Interviewer: What surface does the binder cover on this glutaredoxin domain-containing protein from Fusobacteriales?

Designer: A patch of helices and loops, with exposed aromatic rings and several acidic side chains. Structures and outcomes here are all computed, and no experiment supports them.

Interviewer: The target sequence is: MPKVYGSMLCPDCIEAKEYFEKVNYKYEFVNITESMQNLKEFLALRDNRREFQEVKKFGYIGIPAILTDDNKIILGDEVLEVK

The starting binder, a nanobody, is: EVQLVESGGGLVQAGDSLRLSCTASGRTSSIITVAWFRQAPGKEREFVSVIRWSGGPTDYADSVRGRFSISADSAKNTVYLQMNSLKPEDTAVYYCAVDVNFSSYRRYSEKKYDHWGQGTQVTVSS

The predicted pose of the binder on its target:
Amino acid sequence: MPKVYGSMLCPDCIEAKEYFEKVNYKYEFVNITESMQNLKEFLALRDNRREFQEVKKFGYIGIPAILTDDNKIILGDEVLEVK
Amino acid sequence: EVQLVESGGGLVQAGDSLRLSCTASGRTSSIITVAWFRQAPGKEREFVSVIRWSGGPTDYADSVRGRFSISADSAKNTVYLQMNSLKPEDTAVYYCAVDVNFSSYRRYSEKKYDHWGQGTQVTVSS
Repeated sequence: MPKVYGSMLCPDCIEAKEYFEKVNYKYEFVNITESMQNLKEFLALRDNRREFQEVKKFGYIGIPAILTDDNKIILGDEVLEVK
Repeated sequence: EVQLVESGGGLVQAGDSLRLSCTASGRTSSIITVAWFRQAPGKEREFVSVIRWSGGPTDYADSVRGRFSISADSAKNTVYLQMNSLKPEDTAVYYCAVDVNFSSYRRYSEKKYDHWGQGTQVTVSS
């Protein structure tokens, strides 16, 4: 099952959730503002995956982020294109 | 709130240079990035360039890379777009826009930017 890293404090994450419900995309939500453990899990991903290089370079957190079952990272506009 | 005013547009010949300015006021400490977009007659608005507000990283659309340069003067709350070697294809209304939301990264999409200037016309004659 894909993991979605995000927070309900994040407007883009709320938009993604609404889209996922619309298209019946199944996922496990990792709420990074709900526990330090969830935040550490996300930061380990963000700090080691090169898909986040531009995110970090320009000063963004990088959520919502999808980690797929086949270990791909989906960010940005592509989050709203999953099926 | 953030307010933006563009200036520096005009009519020039192919090969000329222009420098556009985008001056921000209001809650400027909330700005993450500043981007320039442009809209030619009958076309959709397209990304031109982006800079991190606090300085450093920049990026450019392929069509302008090497000719346009984006920079910031934090003392004046102003971002500049230096446009060199202008072509008739660069004719457009140029808009500056700011992103204040640090969570998601969609820098090429105009939907990411919540605050826009009124635009300044650049016309490049052949």

Numbering runs sequentially along each chain. What is the first step?

Designer: I32H+F102P+R107M. The binder's Ile32, in CDR1, rests on target Tyr60. In CDR3, Phe102 shares a backbone hydrogen bond with target Ile61, and Arg107 forms a salt bridge with target Glu54.

The design comes out ahead in the prediction, so all three stay. His32 hydrogen-bonds to the target's Phe58 backbone, Pro102 keeps the Ile61 bond, and Met107 lies against Phe58 and Tyr60. Covering those rings may help, though no replacement is isolated.

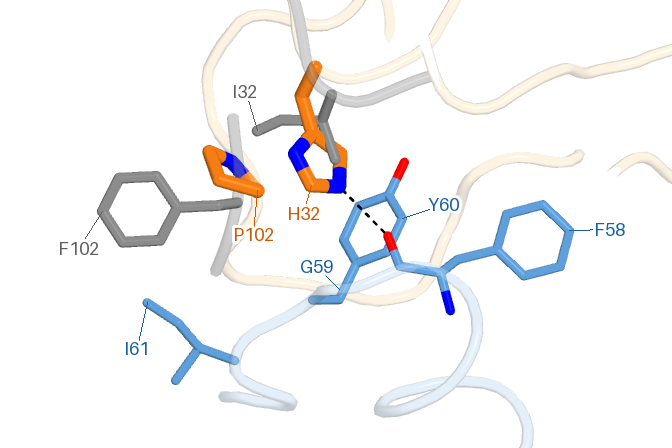
I32H and F102P near target Phe58, Tyr60 and Ile61, with old side chains gray, new ones orange and target residues blue. Dashes in these pictures mark polar contacts in a single prediction; some don't hold up in repeat predictions, and the text doesn't count them.

Interviewer: What about D99I+S104V, in CDR3?

Designer: Asp99 hydrogen-bonds to target Tyr60, while Ser104 touches target Asp12 and bonds to the Ile63 backbone. By the model, this variant is far less likely to bind. Ile99 only leans on Tyr60, and Val104 loses the backbone bond. These positions probably need polar groups, and branched valine may fit poorly.

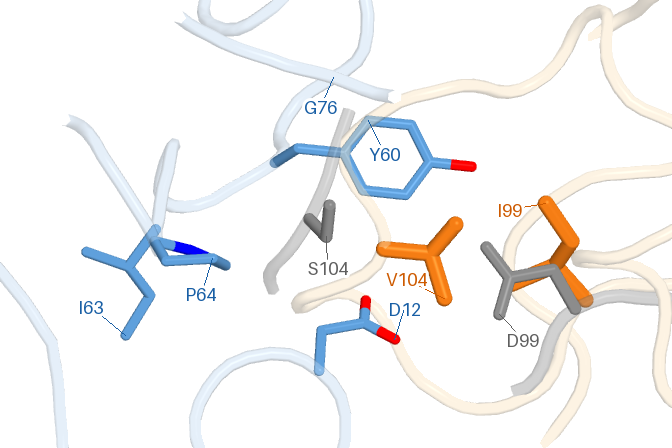
S104V and D99I with target Asp12, Tyr60 and Ile63.

Interviewer: And R52M+P57Y+S103Q?

Designer: In CDR2, Arg52 grazes target Phe58, and Pro57 rests on Lys57 and Phe58. Ser103, in CDR3, hydrogen-bonds to target Asp12 and the Gly62 and Ile63 backbone. This comes out behind in the prediction. Met52 and Tyr57 both meet Phe58, but Gln103 keeps only the backbone bonds, and binder Thr33 loses target Tyr60. The extra bulk may shift the loops.

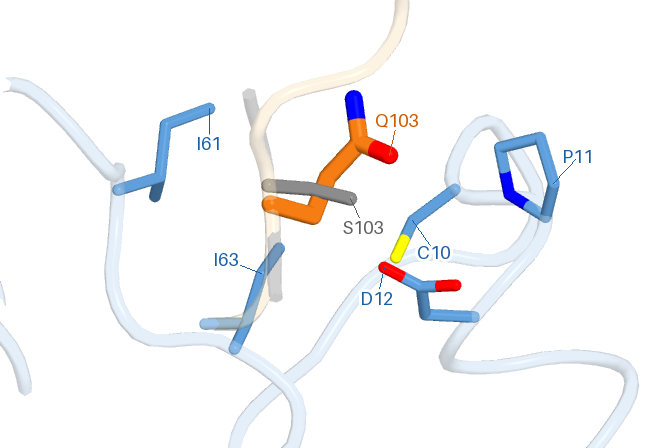
S103Q beside target Cys10, Asp12 and Ile63.

Interviewer: How does M107Y+S109Y fare?

Designer: Met107 spans target Phe58 and Tyr60, and Ser109, also in CDR3, just brushes target Asp77. The model makes binding less likely. Tyr109 settles against Asp77, but Tyr107 reaches only Phe58. A rigid ring may follow this surface less well than flexible methionine.

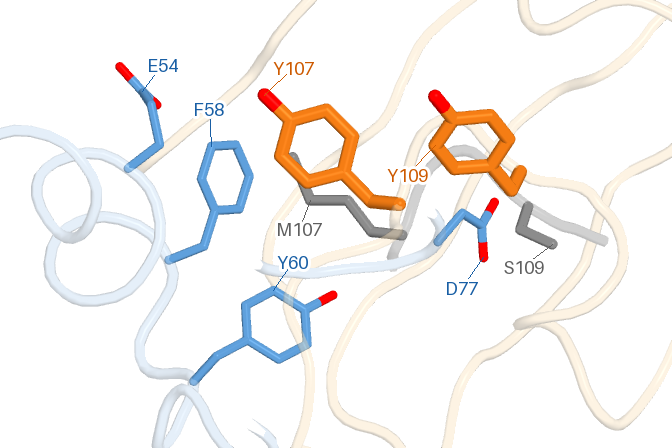
M107Y and S109Y with target Phe58, Tyr60 and Asp77.

Interviewer: What happens with T33A+P57A?

Designer: Thr33, in CDR1, hydrogen-bonds to target Tyr60, and Pro57 sits against target Lys57 and Phe58. The pair is more likely to bind, by the model, and joins the best design so far. Ala33 gives up its bond, while Ala57 keeps both neighbors. Binder Arg52 now bonds to the target's Lys57 backbone, and Ser104 to Asp12, so smaller side chains may let others settle.

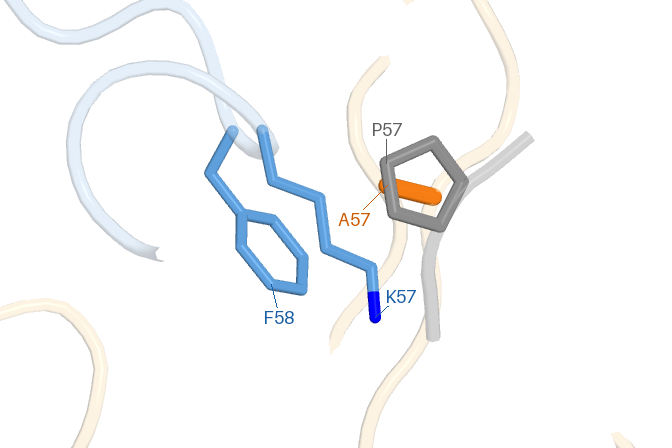
P57A next to target Lys57 and Phe58.

Interviewer: Next is H32V+T58V+P102M.

Designer: His32 bonds to the target's Phe58 backbone and Pro102 to that of Ile61, while the binder's Thr58, in CDR2, skims target Phe58. The prediction puts this far behind. Val32 retains only Tyr60, Met102 hardly reaches the target, and Val58 stays peripheral. Losing both bonds to this stretch of backbone is a plausible cause.

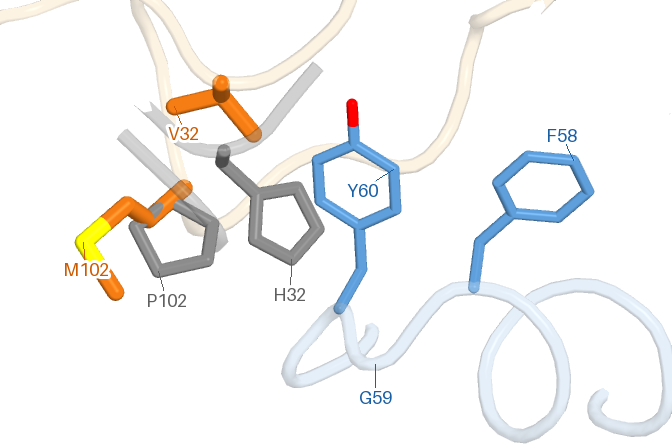
H32V and P102M by target Phe58, Gly59 and Tyr60.

Interviewer: What of A57S+N101I+K112R?

Designer: Ala57 touches target Lys57 and Phe58. In CDR3, Asn101 has faint contact with target Pro11 and Tyr60, and Lys112 with Asp12 and Tyr60. Binding becomes much less likely, by the model. Yet Ser57 adds a hydrogen bond to the Lys57 backbone, Ile101 merely drifts off, and Arg112 changes little. The contacts don't explain the drop.

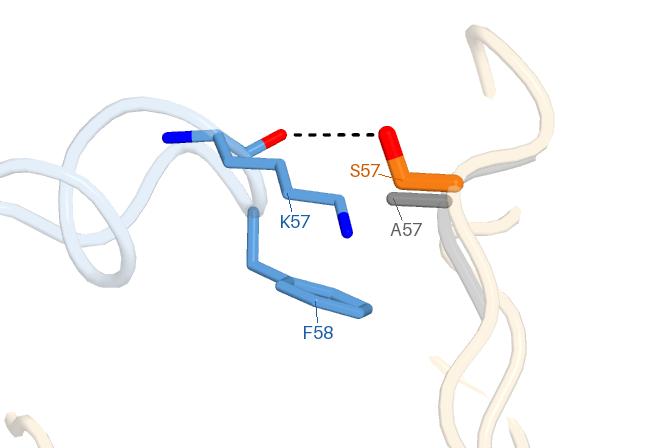
A57S alongside target Lys57 and Phe58.

Interviewer: And S104H+Y105K, in the middle of CDR3?

Designer: Ser104 bonds to target Asp12 and the Ile63 backbone, and Tyr105 lies against target Glu54 and Val55. This lands far behind in the prediction. His104 keeps Asp12 but loses the backbone bond, and Lys105 gains no salt bridge with Glu54. Histidine may be too large here, or the tyrosine ring may be missed.

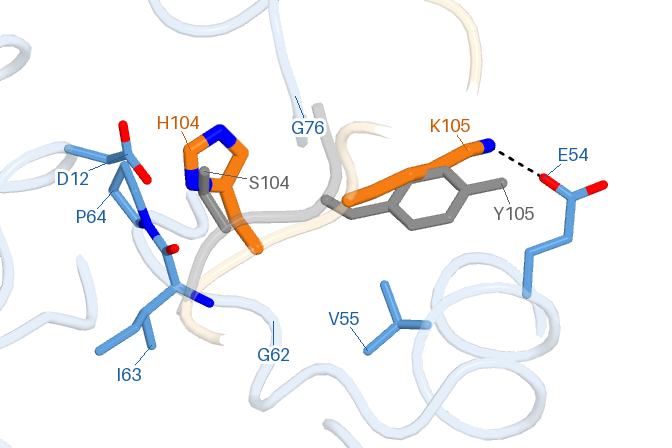
S104H and Y105K among target Asp12, Glu54, Val55 and Ile63.

Interviewer: What does N101D+R106S do?

Designer: Asn101 is marginal, whereas Arg106, in CDR3, forms salt bridges with target Asp12, Glu15 and Asp77. By the model, the result is far less likely to bind. Asp101 makes no lasting contact, and Ser106 scarcely reaches Asp77. The acidic cluster loses its positive partner, which is the likeliest explanation.

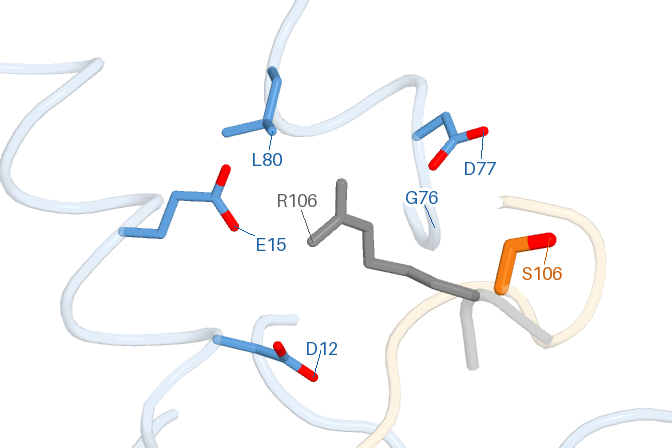
R106S facing target Asp12, Glu15 and Asp77.

Interviewer: How about D59N+V100E+N101D?

Designer: Asp59, in CDR2, grazes target Phe58. In CDR3, Val100 has no stable contact, and Asn101 brushes target Pro11 and Tyr60. The design comes out ahead in the prediction, and all three carry forward. Asn59 and binder Tyr105 now hydrogen-bond to target Glu54, plausibly because a negative charge near it is gone. Glu100 and Asp101 add no contacts. Asp101 is evidently tolerable, which points to R106S in the previous step.

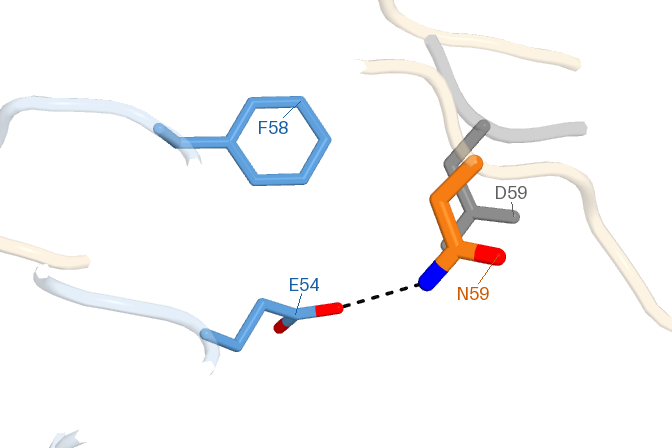
D59N near target Glu54 and Phe58.

Interviewer: Then P102L+K112L?

Designer: Pro102 holds its backbone bond to target Ile61, and Lys112 lightly touches target Asp12 and Tyr60. The prediction has this far behind. Leu102 keeps the bond and Leu112 meets Tyr60, but binder Tyr105 loses its contacts with Tyr60 and the Ile63 backbone. Proline's rigidity may help shape the loop, though losing a positive charge near Asp12 could also matter.

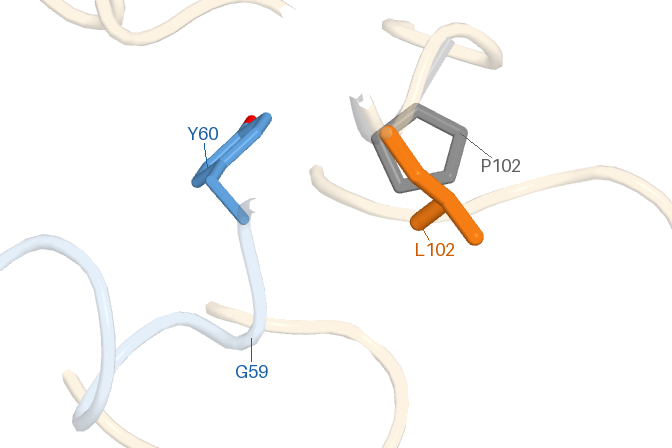
P102L beside target Gly59 and Tyr60.

Interviewer: What comes of N59D+M107R?

Designer: Both restore starting residues. Asn59 bonds to target Glu54, and Met107 covers Glu54, Phe58 and Tyr60. The prediction comes out about level, so the best design so far stands. Asp59 puts like charges together, and Arg107 leaves the rings. The contacts don't explain why this costs so little, which cautions against crediting Asn59 or Met107 with the earlier gains.

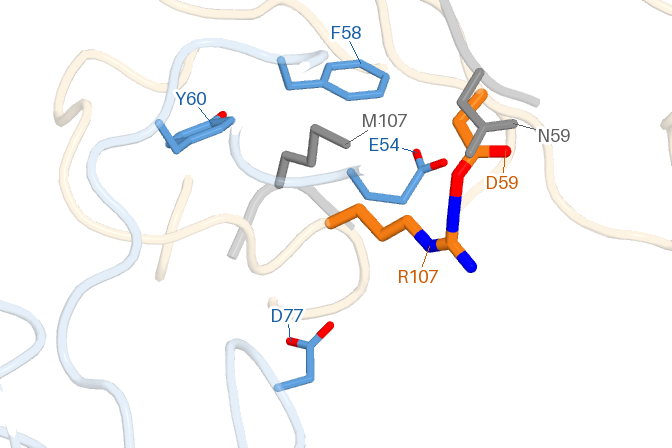
M107R and N59D with target Glu54, Phe58, Tyr60 and Asp77.

Interviewer: And T58S+P102T+Y108M?

Designer: Thr58 skims target Lys57 and Phe58, Pro102 bonds to target Ile61, and Tyr108, in CDR3, hydrogen-bonds to target Glu54. This version is less likely to bind, by the model. Ser58 remains marginal and Thr102 keeps the backbone bond, but Met108 loses touch with the target. The missing hydroxyl or a looser loop could be responsible.

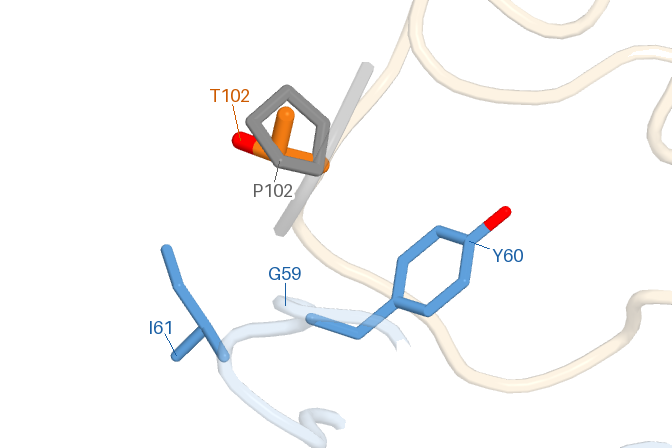
P102T near target Gly59, Tyr60 and Ile61.

Interviewer: Where does S109N+D114A lead?

Designer: Ser109 only just reaches target Asp77, and Asp114, in CDR3, makes no lasting contact. The pair comes out ahead in the prediction and is kept. Asn109 hydrogen-bonds to Asp77, which suits its longer reach. Ala114 touches nothing, but shedding a negative charge might also help against this acidic patch.

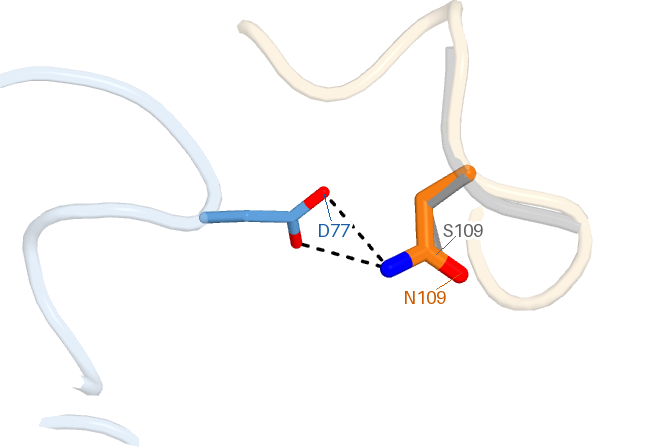
S109N next to target Asp77.

Interviewer: What about H32I+N59Y+Y105L?

Designer: His32 bonds to the target's Phe58 backbone, and Asn59 and Tyr105 both bond to target Glu54. The model rates binding far less likely. Ile32 touches Tyr60, Tyr59 touches Phe58, and Leu105 touches both rings and Glu54, but those hydrogen bonds vanish. Nonpolar contact apparently fails to compensate.

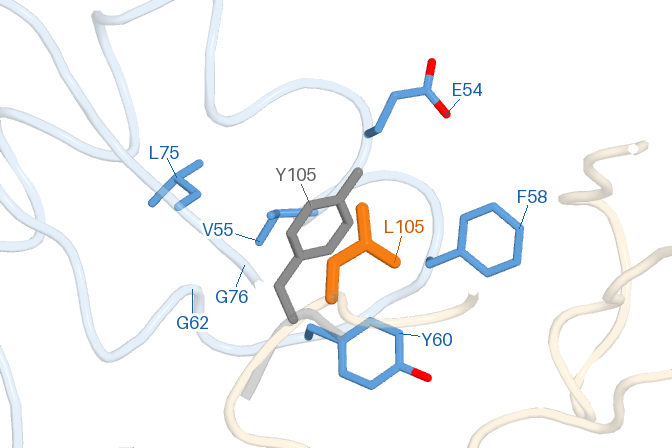
Y105L amid target Glu54, Val55, Phe58 and Tyr60.

Interviewer: And V50L+P102T?

Designer: Val50, in CDR2, rests on target Phe58, and Pro102 bonds to target Ile61. It comes out behind in the prediction. Both new residues preserve those contacts, but binder Met107 loses target Glu54 and Phe58. Leucine may crowd it, or the loop may again miss proline.

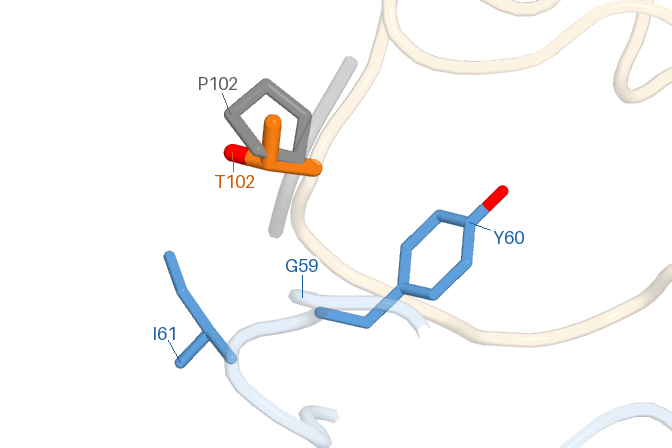
P102T with target Gly59, Tyr60 and Ile61.

Interviewer: Which design is best overall?

Designer: The one carrying I32H+T33A+P57A+D59N+V100E+N101D+F102P+R107M+S109N+D114A. Its modelled interface is confident, and it finishes far ahead of the start in the prediction.

Its sequence is: EVQLVESGGGLVQAGDSLRLSCTASGRTSSIHAVAWFRQAPGKEREFVSVIRWSGGATNYADSVRGRFSISADSAKNTVYLQMNSLKPEDTAVYYCAVDEDPSSYRMYNEKKYAHWGQGTQVTVSS

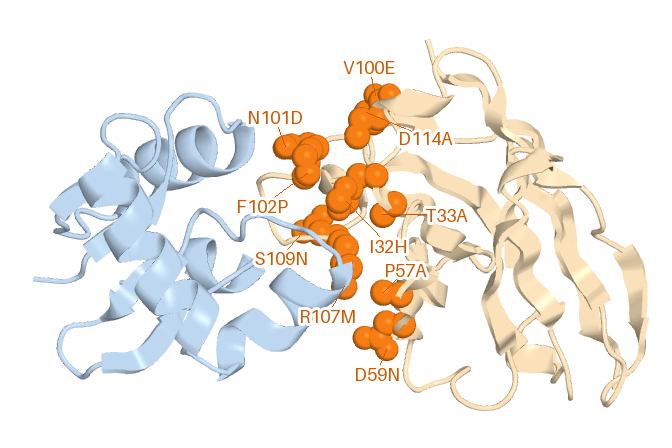
The final complex, target pale blue and binder pale orange, with side chains that differ from the start as orange spheres.

Interviewer: So what does this target want from a binder?

Designer: The predictions favor a CDR3 that bonds to the target's backbone from Ile61 to Ile63, with rigid Pro102 and small, polar Ser103 and Ser104. They favor positive Arg106 at the target's Asp12, Glu15 and Asp77 cluster, and hydrogen-bond donors for its acids: Tyr105 and Tyr108 for Glu54, and Asn109 for Asp77. Around target Phe58 and Tyr60, they favor His32 and Asp99 for hydrogen bonds, Arg52 reaching the Lys57 backbone, and compact side chains at binder positions 33, 50 and 57. Positions 59 and 107 seem more forgiving.

They disfavor removing Arg106, replacing Pro102, enlarging the two serines, and trading these hydrogen bonds for nonpolar bulk. Since replacements always come in groups, each preference remains an inference.